# Tuning a minibinder against a Helicobacter uracil-DNA glycosylase-like protein

Target sequence: MLVKALLLKQLYIRRLIGENYCENIDINLKKDAIFKSSNLDDVIKNCHLCDLSKASKEKILGLSGGVNSIVFVTLKPILPFSASEIMIKNIAKNVFNEDSYSSFSMIKCNTNVNITDKYMYICKEYLKSQIDALNPRIIILFGEIVARHILQTEEKLENLRGRILESKNLLNKQKDFIVTYAINDLLKNPSLKPLAFDDFKIAKEFLK

Starting binder sequence: NQVEEDSLMAIVGFYYYRQKGIKMSKEDYEEEYYFFKEQAKELKKIGSPESKLIIELIEEILPELKEIIKKLN

Predicted complex (target, then binder):
Amino acid sequence: MLVKALLLKQLYIRRLIGENYCENIDINLKKDAIFKSSNLDDVIKNCHLCDLSKASKEKILGLSGGVNSIVFVTLKPILPFSASEIMIKNIAKNVFNEDSYSSFSMIKCNTNVNITDKYMYICKEYLKSQIDALNPRIIILFGEIVARHILQTEEKLENLRGRILESKNLLNKQKDFIVTYAINDLLKNPSLKPLAFDDFKIAKEFLK
Amino acid sequence: NQVEEDSLMAIVGFYYYRQKGIKMSKEDYEEEYYFFKEQAKELKKIGSPESKLIIELIEEILPELKEIIKKLN
């Protein structure tokens, strides 16, 4: 606590006097999300299959926690040190007691372009390959849009959340899923967090 | 304290992306804005000297985020 306060005060003072503190952080931040490179990673990085790649300079591969890890799936990419990454890390640590987890997105391009169904059909093949390699214990889906595409359902979120869902639709193999609110909804409306926590507790009990 | 640690991580991330000129989406900036508002609220409940210093940094970030989001409209 005291050591962290002194560090924060030092960061605050350095910012006031115009020192380039972020340059030191730059070395450590660049590699957290893309630490492991593979042939699939190279294919994703060089993807030009859809118009999103023309609007985006950057592909975000996600995070692999290895074989049998818990998998979190979002619609858009999760940037390192973002609010969304912090939330997912805290869920994995505090609910599942997991330091090692996987996190992937339906869309790999970091873009402002409106995401439509056609882009998701194109990019979903990368997601399938990433998840299939891991044989996950459970797959957590953030939001109705993600659930619609992954589970191939038109059900409303209220009818999907709060239970374990079994499906072959993503991998042509039986896998277990849980659906909850989208990350941006949880950040905008903190009153939803207790409900999402209930969803995560159901997943935790299932894994016992 | 986890609220303090999470807030510091996000503050570092915000300044890193700003310093390097790395742009986020409008939705990403909105997520950061709401996150920092909630963190400041929780830090006020803690009331520690560390939390008060973190709140000062967040209060500097929030107006900048709001201006960024406004310009992306």

The target is a uracil-DNA glycosylase-like domain-containing protein from an unclassified Helicobacter. Our 73-residue binder starts with its first two helices against a site that combines nonpolar target residues (L79, F81, A83, I86, L187) with polar ones (K76, S84, N90, N184, K188). Every structure and effect on binding here is predicted by a model, not measured in a laboratory.

Each round makes substitutions in the current lead, the best binder so far, and compares the two.

## Helix 2 and its neighbours

Let's begin with E31H+Y34E. Binder E31 forms a salt bridge with target K76, hydrogen bonds to S84 and touches N184 and L187, while binder Y34 rests against target K188. The pair is predicted to hurt binding badly. The model cannot place this variant reliably. Disrupting the E31 network is a plausible cause, but either substitution could be responsible.

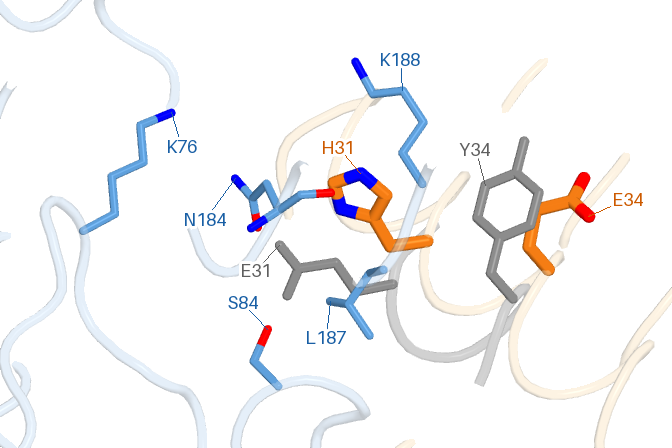
E31H+Y34E near target K76, S84, N184, L187 and K188, with old side chains gray, new ones orange and target residues blue. Dashes in these pictures mark polar contacts in a single prediction; the discussion ignores those that don't recur across predictions.

In round 2, consider E32M. This helix 2 glutamate touches target S82 and A83 and hydrogen bonds to the A83 backbone. Relative to the current lead, predicted affinity is lowered. Methionine only grazes A83, and the binder shifts, gaining hydrogen bonds to target N90 and N110 but losing the salt bridge from its E30 to target K188. The backbone hydrogen bond probably helps anchor helix 2.

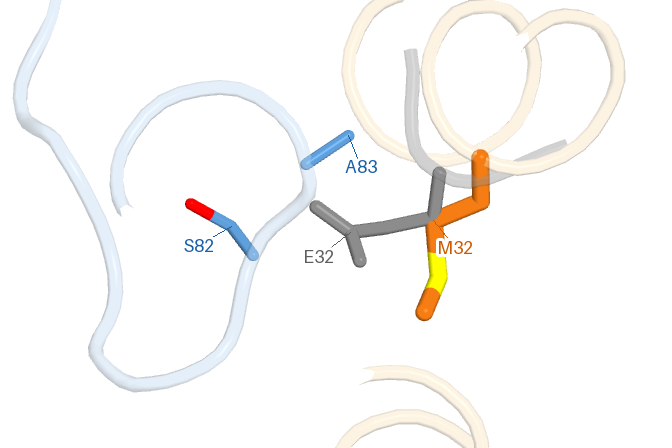
E32M beside target S82 and A83.

Round 3 tries D6E+E32V. Binder D6, on helix 1, touches target I86 and hydrogen bonds to N90, while binder E32 holds the target A83 backbone. The model's guess is that the pair greatly weakens binding. No dependable pose emerges. Valine's side chain cannot hydrogen bond, which fits round 2, though lengthening D6 may also contribute.

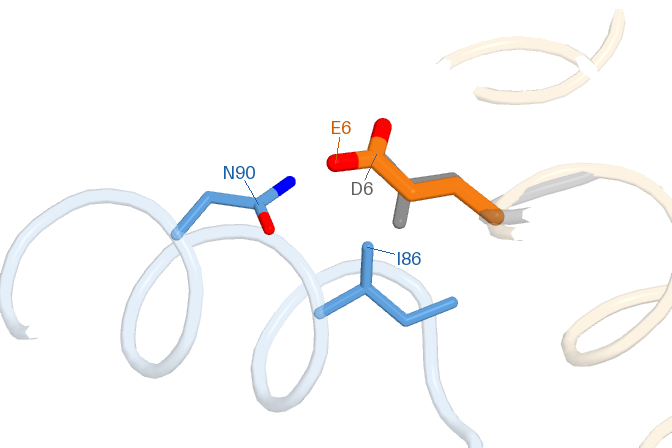
D6E near target I86 and N90, with the variant laid onto the earlier design's pose.

Round 4 makes L57V on helix 3, where the leucine has no lasting target contact. Predicted binding afterwards is on par with that of the current lead. Valine makes no lasting contact either. The binder shifts and loses its E30 salt bridge to target K188, suggesting that this bridge is dispensable. The starting design remains the lead.

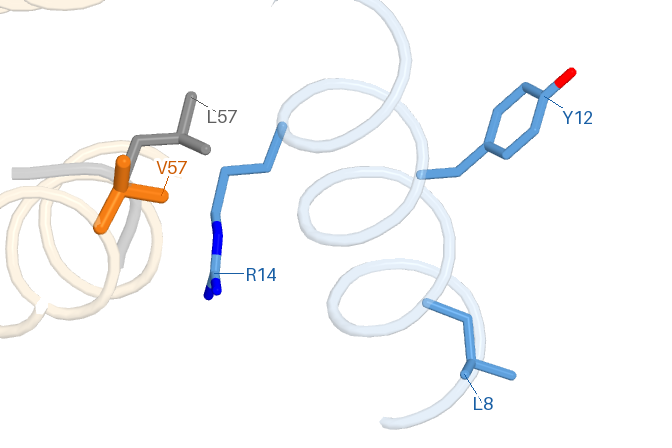
L57V with target L8, Y12 and R14.

## Around target L187 and I86

For round 5, let's talk about Y34W, which replaces the helix 2 tyrosine lying against target K188. It is predicted to help binding, and becomes the current lead. In a shifted pose, tryptophan reaches target N184 and L187 as well as K188. Its larger ring probably buries more surface, outweighing the loss of the binder's E30 salt bridge.

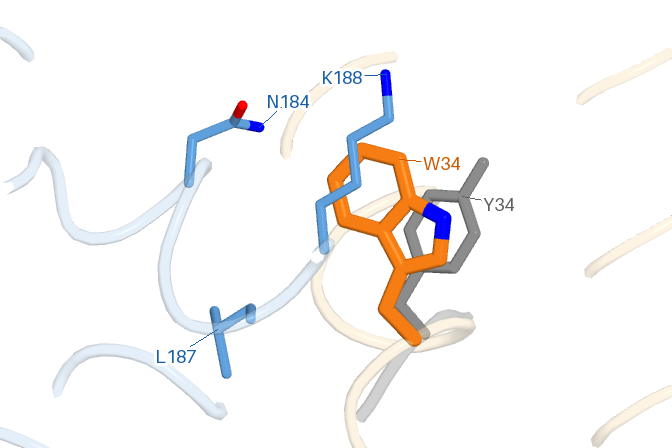
Y34W beside target N184, L187 and K188.

In round 6, consider W34E+P49F. Binder W34 covers target N184, L187 and K188, while binder P49, on helix 3, has no regular partner. Relative to the current lead, computed affinity is sharply lowered, and the binder's placement becomes uncertain. Both variants carrying E34 fare badly, so a ring may suit this spot better than a charge complementary to K188, although each has a second substitution.

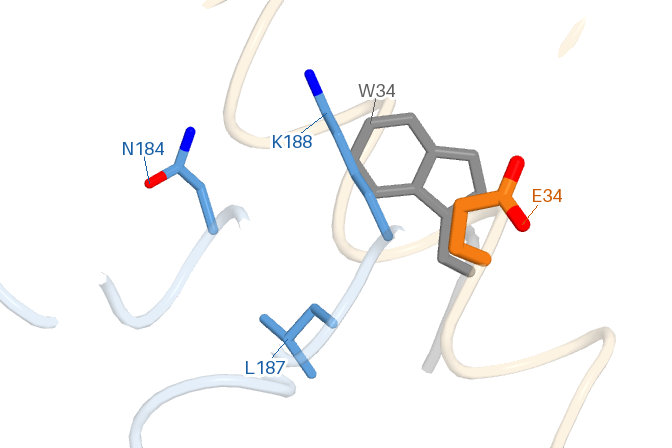
W34E beside target N184, L187 and K188.

Round 7 brings M9I+E50I. Binder M9, on helix 1, sits against target F81 and I86, while binder E50, on helix 3, makes no consistent contact. The model's guess is that the pair strengthens binding, and both substitutions are carried forward. The pose shifts, but I9 keeps the same partners and I50 has none in this model. The more rigid, branched isoleucine may fit the F81 and I86 patch better, though the contacts alone do not explain the gain.

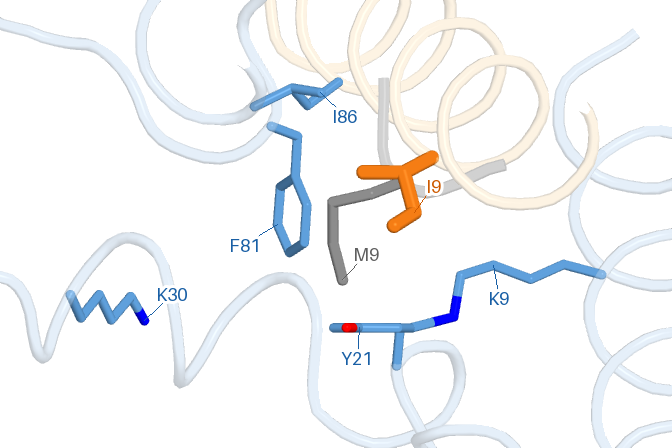
M9I with target residues including F81 and I86.

Round 8 tests E31W. In the current lead, binder E31 hydrogen bonds to target S84 and touches N184 and L187. Modelled binding after the substitution is far worse than the lead's, with no trustworthy pose. Together with round 1, this suggests that the position needs a slender hydrogen bond acceptor and accommodates rings poorly.

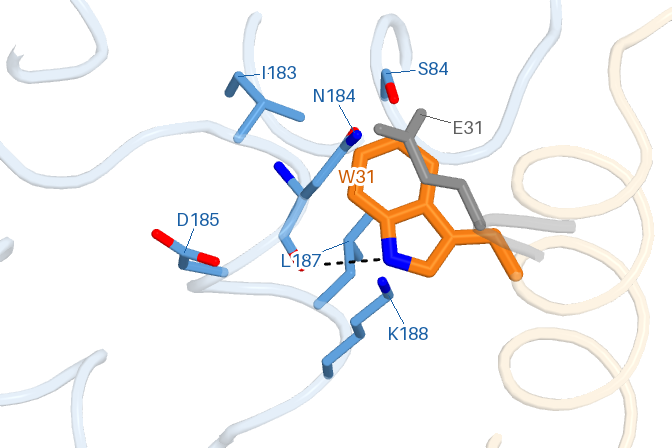
E31W with target residues including S84, N184, L187 and K188.

## Around target K76 and N90

For round 9, let's talk about Y15L+E27L. Binder Y15, on helix 1, has no stable target contact. Binder E27, on helix 2, touches target K76 and N184 and hydrogen bonds to the latter. The pair helps predicted binding, giving a new lead. L27 keeps both neighbours without the hydrogen bond, and L15 still has no partner. Leucine may be cheaper to bury here than a charge, but an effect of L15 on the binder's fold is also possible.

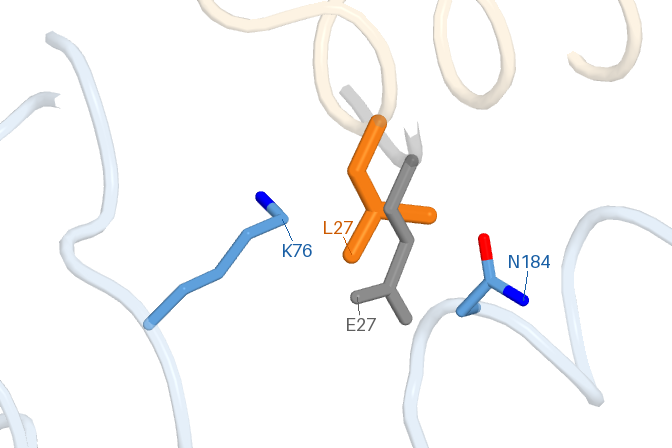
E27L beside target K76 and N184.

In round 10, consider D6M+L8M, both on helix 1. Binder D6 touches target I86 and hydrogen bonds to N90, and binder L8 just brushes target L11. Predicted affinity falls far below that of the current lead. In a shifted pose, M6 touches I86 and N90 without a hydrogen bond, and binder M8 meets target Y21. Losing that bond may loosen helix 1, though the two effects cannot be separated.

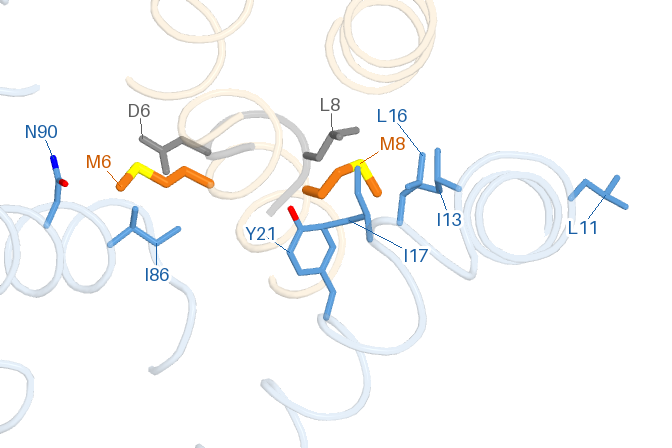
D6M+L8M with target residues including L11, Y21, I86 and N90.

Round 11 tries K23N+E32V. Binder K23, in the loop before helix 2, lightly contacts target N110, while binder E32 touches target S82 and hydrogen bonds to the A83 backbone. The model expects the pair to weaken binding greatly, and cannot settle on a pose. All three variants lacking E32 have now lost ground, which points to its hydrogen bond without clearing K23N.

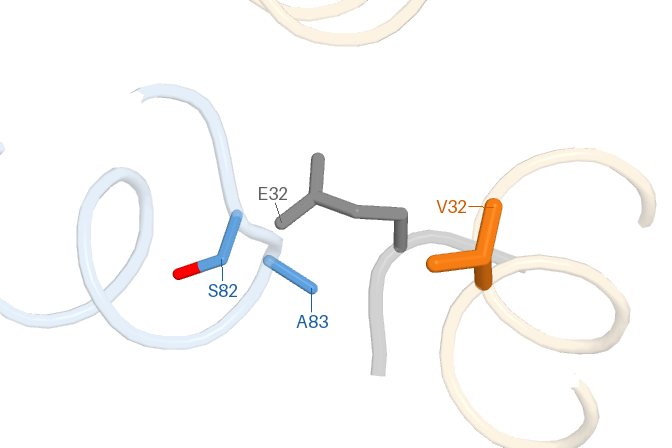
E32V beside target S82 and A83.

Round 12 makes D28E+E60Y. Binder D28, on helix 2, forms a salt bridge with target K76, while binder E60, on helix 3, has no lasting contact. Computed binding afterwards is far worse than that of the current lead. The pose shifts, E28 only skims target P77, L79 and N110, and binder Y60 finds no partner. Neither E28 nor binder E31 bridges to K76. The charge at position 28 is unchanged, so side chain length may matter, although E60Y could share the blame.

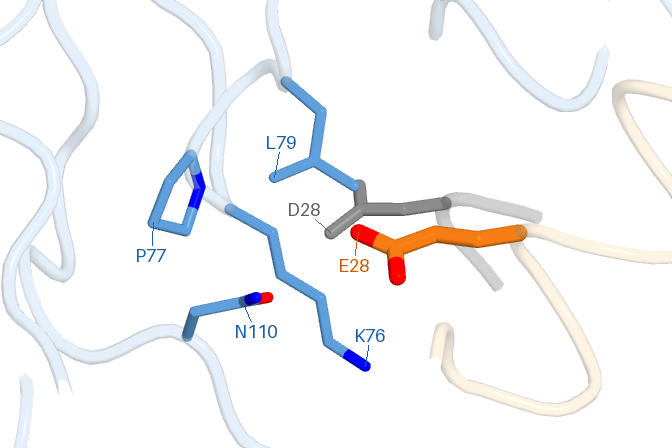
D28E with target K76, P77, L79 and N110.

## Along the rim of the site

For round 13, let's talk about E38D+E64I. Binder E38, on helix 2, leans on target P190, and binder E64, on helix 3, has no regular contact. The pair leaves predicted binding essentially unchanged and is not kept. D38 trades P190 for a salt bridge with target K193, while I64 gains no contact. An exposed salt bridge may be worth little more than the contact it replaces.

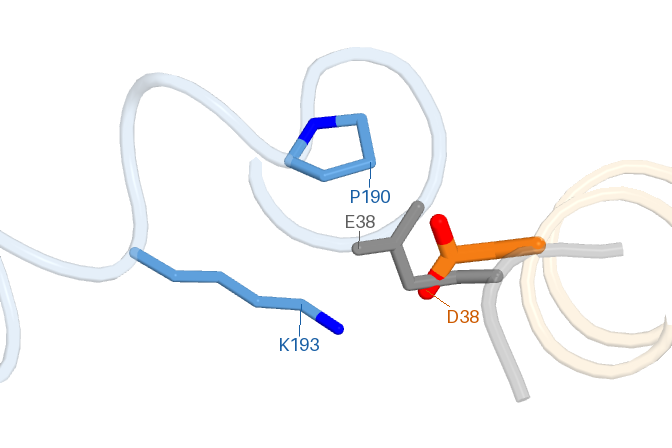
E38D near target P190 and K193.

In round 14, consider D6N+D28Y. These binder aspartates supply a hydrogen bond to target N90 and a salt bridge to target K76, respectively. Relative to the current lead, modelled affinity is lowered. Binder N6 still touches target I86 but loses the hydrogen bond, binder Y28 lies against target L79, and both K76 salt bridges disappear. Short acidic side chains seem preferred at these positions, though neither is tested alone.

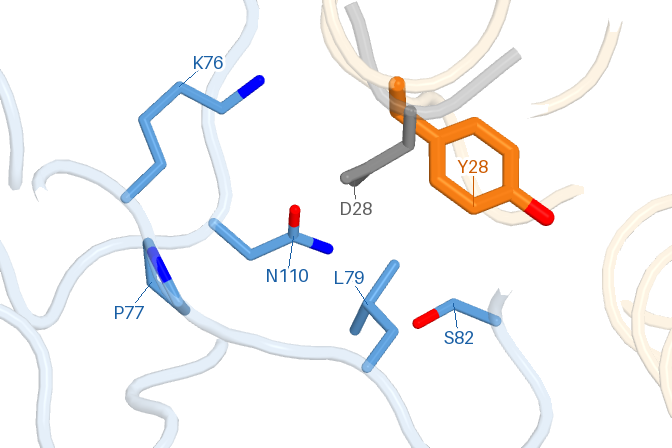
D28Y with target K76, P77, L79, S82 and N110.

Round 15 restores a starting residue with I50E. In the current lead's model, binder I50 now touches target R15. The model's guess is that this leaves binding about the same, so I50 stays. The binder shifts, with its E50 touching target M1 and its Y16 touching target C22 and hydrogen bonding to target D26. This hints that M9I drove the gain in round 7, unless the new contacts mask a loss.

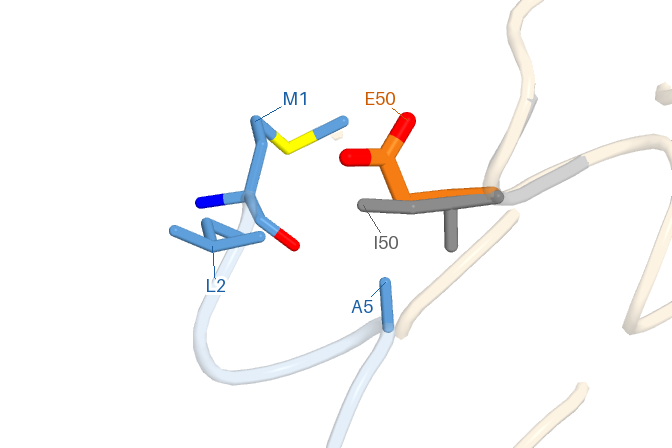
I50E near target M1, L2 and A5, with the old binder laid onto the new pose.

Round 16 tests L8Q+L27H. Binder L8 grazes target L11, and binder L27 rests against target K76 and N184. Predicted binding afterwards is on par with that of the current lead, which is retained. Binder Q8 contacts target L11 and hydrogen bonds to R14, while H27 keeps leucine's partners. The pose shifts, binder Y16 meets target C22, and both K76 salt bridges are lost. The new contacts may compensate, so those bridges do not appear indispensable.

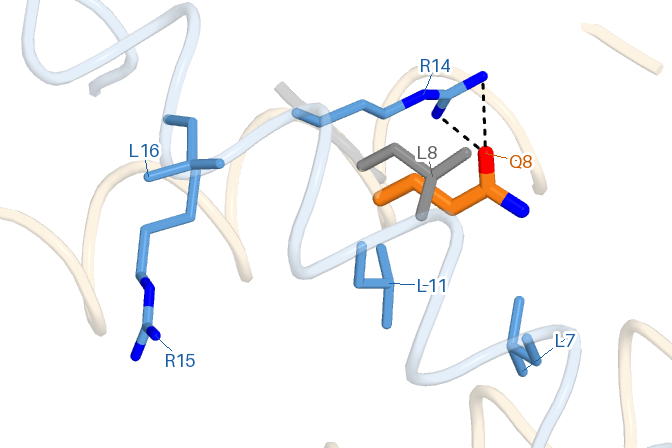
L8Q with target L7, L11, R14, R15 and L16.

## The whole interface

The best design is the lead from round 9, carrying M9I+Y15L+E27L+Y34W+E50I. It is predicted to bind far better than the starting design, with a confidently modelled interface.

Final binder sequence: NQVEEDSLIAIVGFLYYRQKGIKMSKLDYEEEYWFFKEQAKELKKIGSPISKLIIELIEEILPELKEIIKKLN

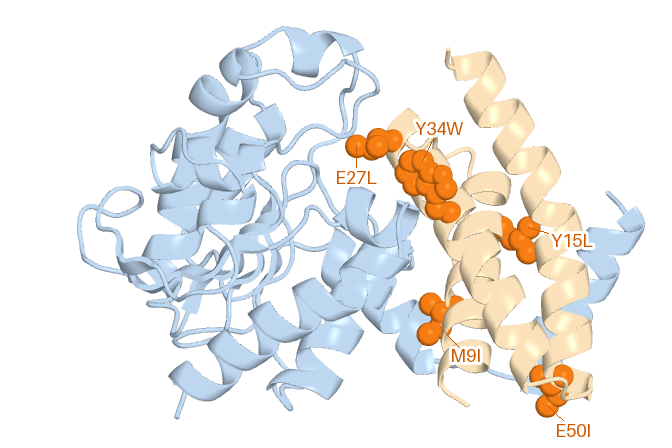
The final complex, with the target pale blue, the binder pale orange and side chains that differ from the start as orange spheres.

The predictions favor a binder that combines nonpolar packing with well placed acidic side chains. The clearest gain is tryptophan at position 34, covering target N184, L187 and K188. Isoleucine at 9 probably suits target F81 and I86, and the untested binder F35 covers target A83, I86 and L187. Leucine is accepted at 27, though its benefit cannot be separated from Y15L.

Among the polar positions, the predictions favor glutamate at 32 for the target A83 backbone, glutamate at 31 for target S84 and K76 and, less certainly, aspartates at 6 and 28 for target N90 and K76. They argue against rings at 31, nonpolar residues at 32, glutamate at 34, and longer or uncharged replacements for those aspartates. Binder positions 38, 50, 57 and 64 appear tolerant of the substitutions tried.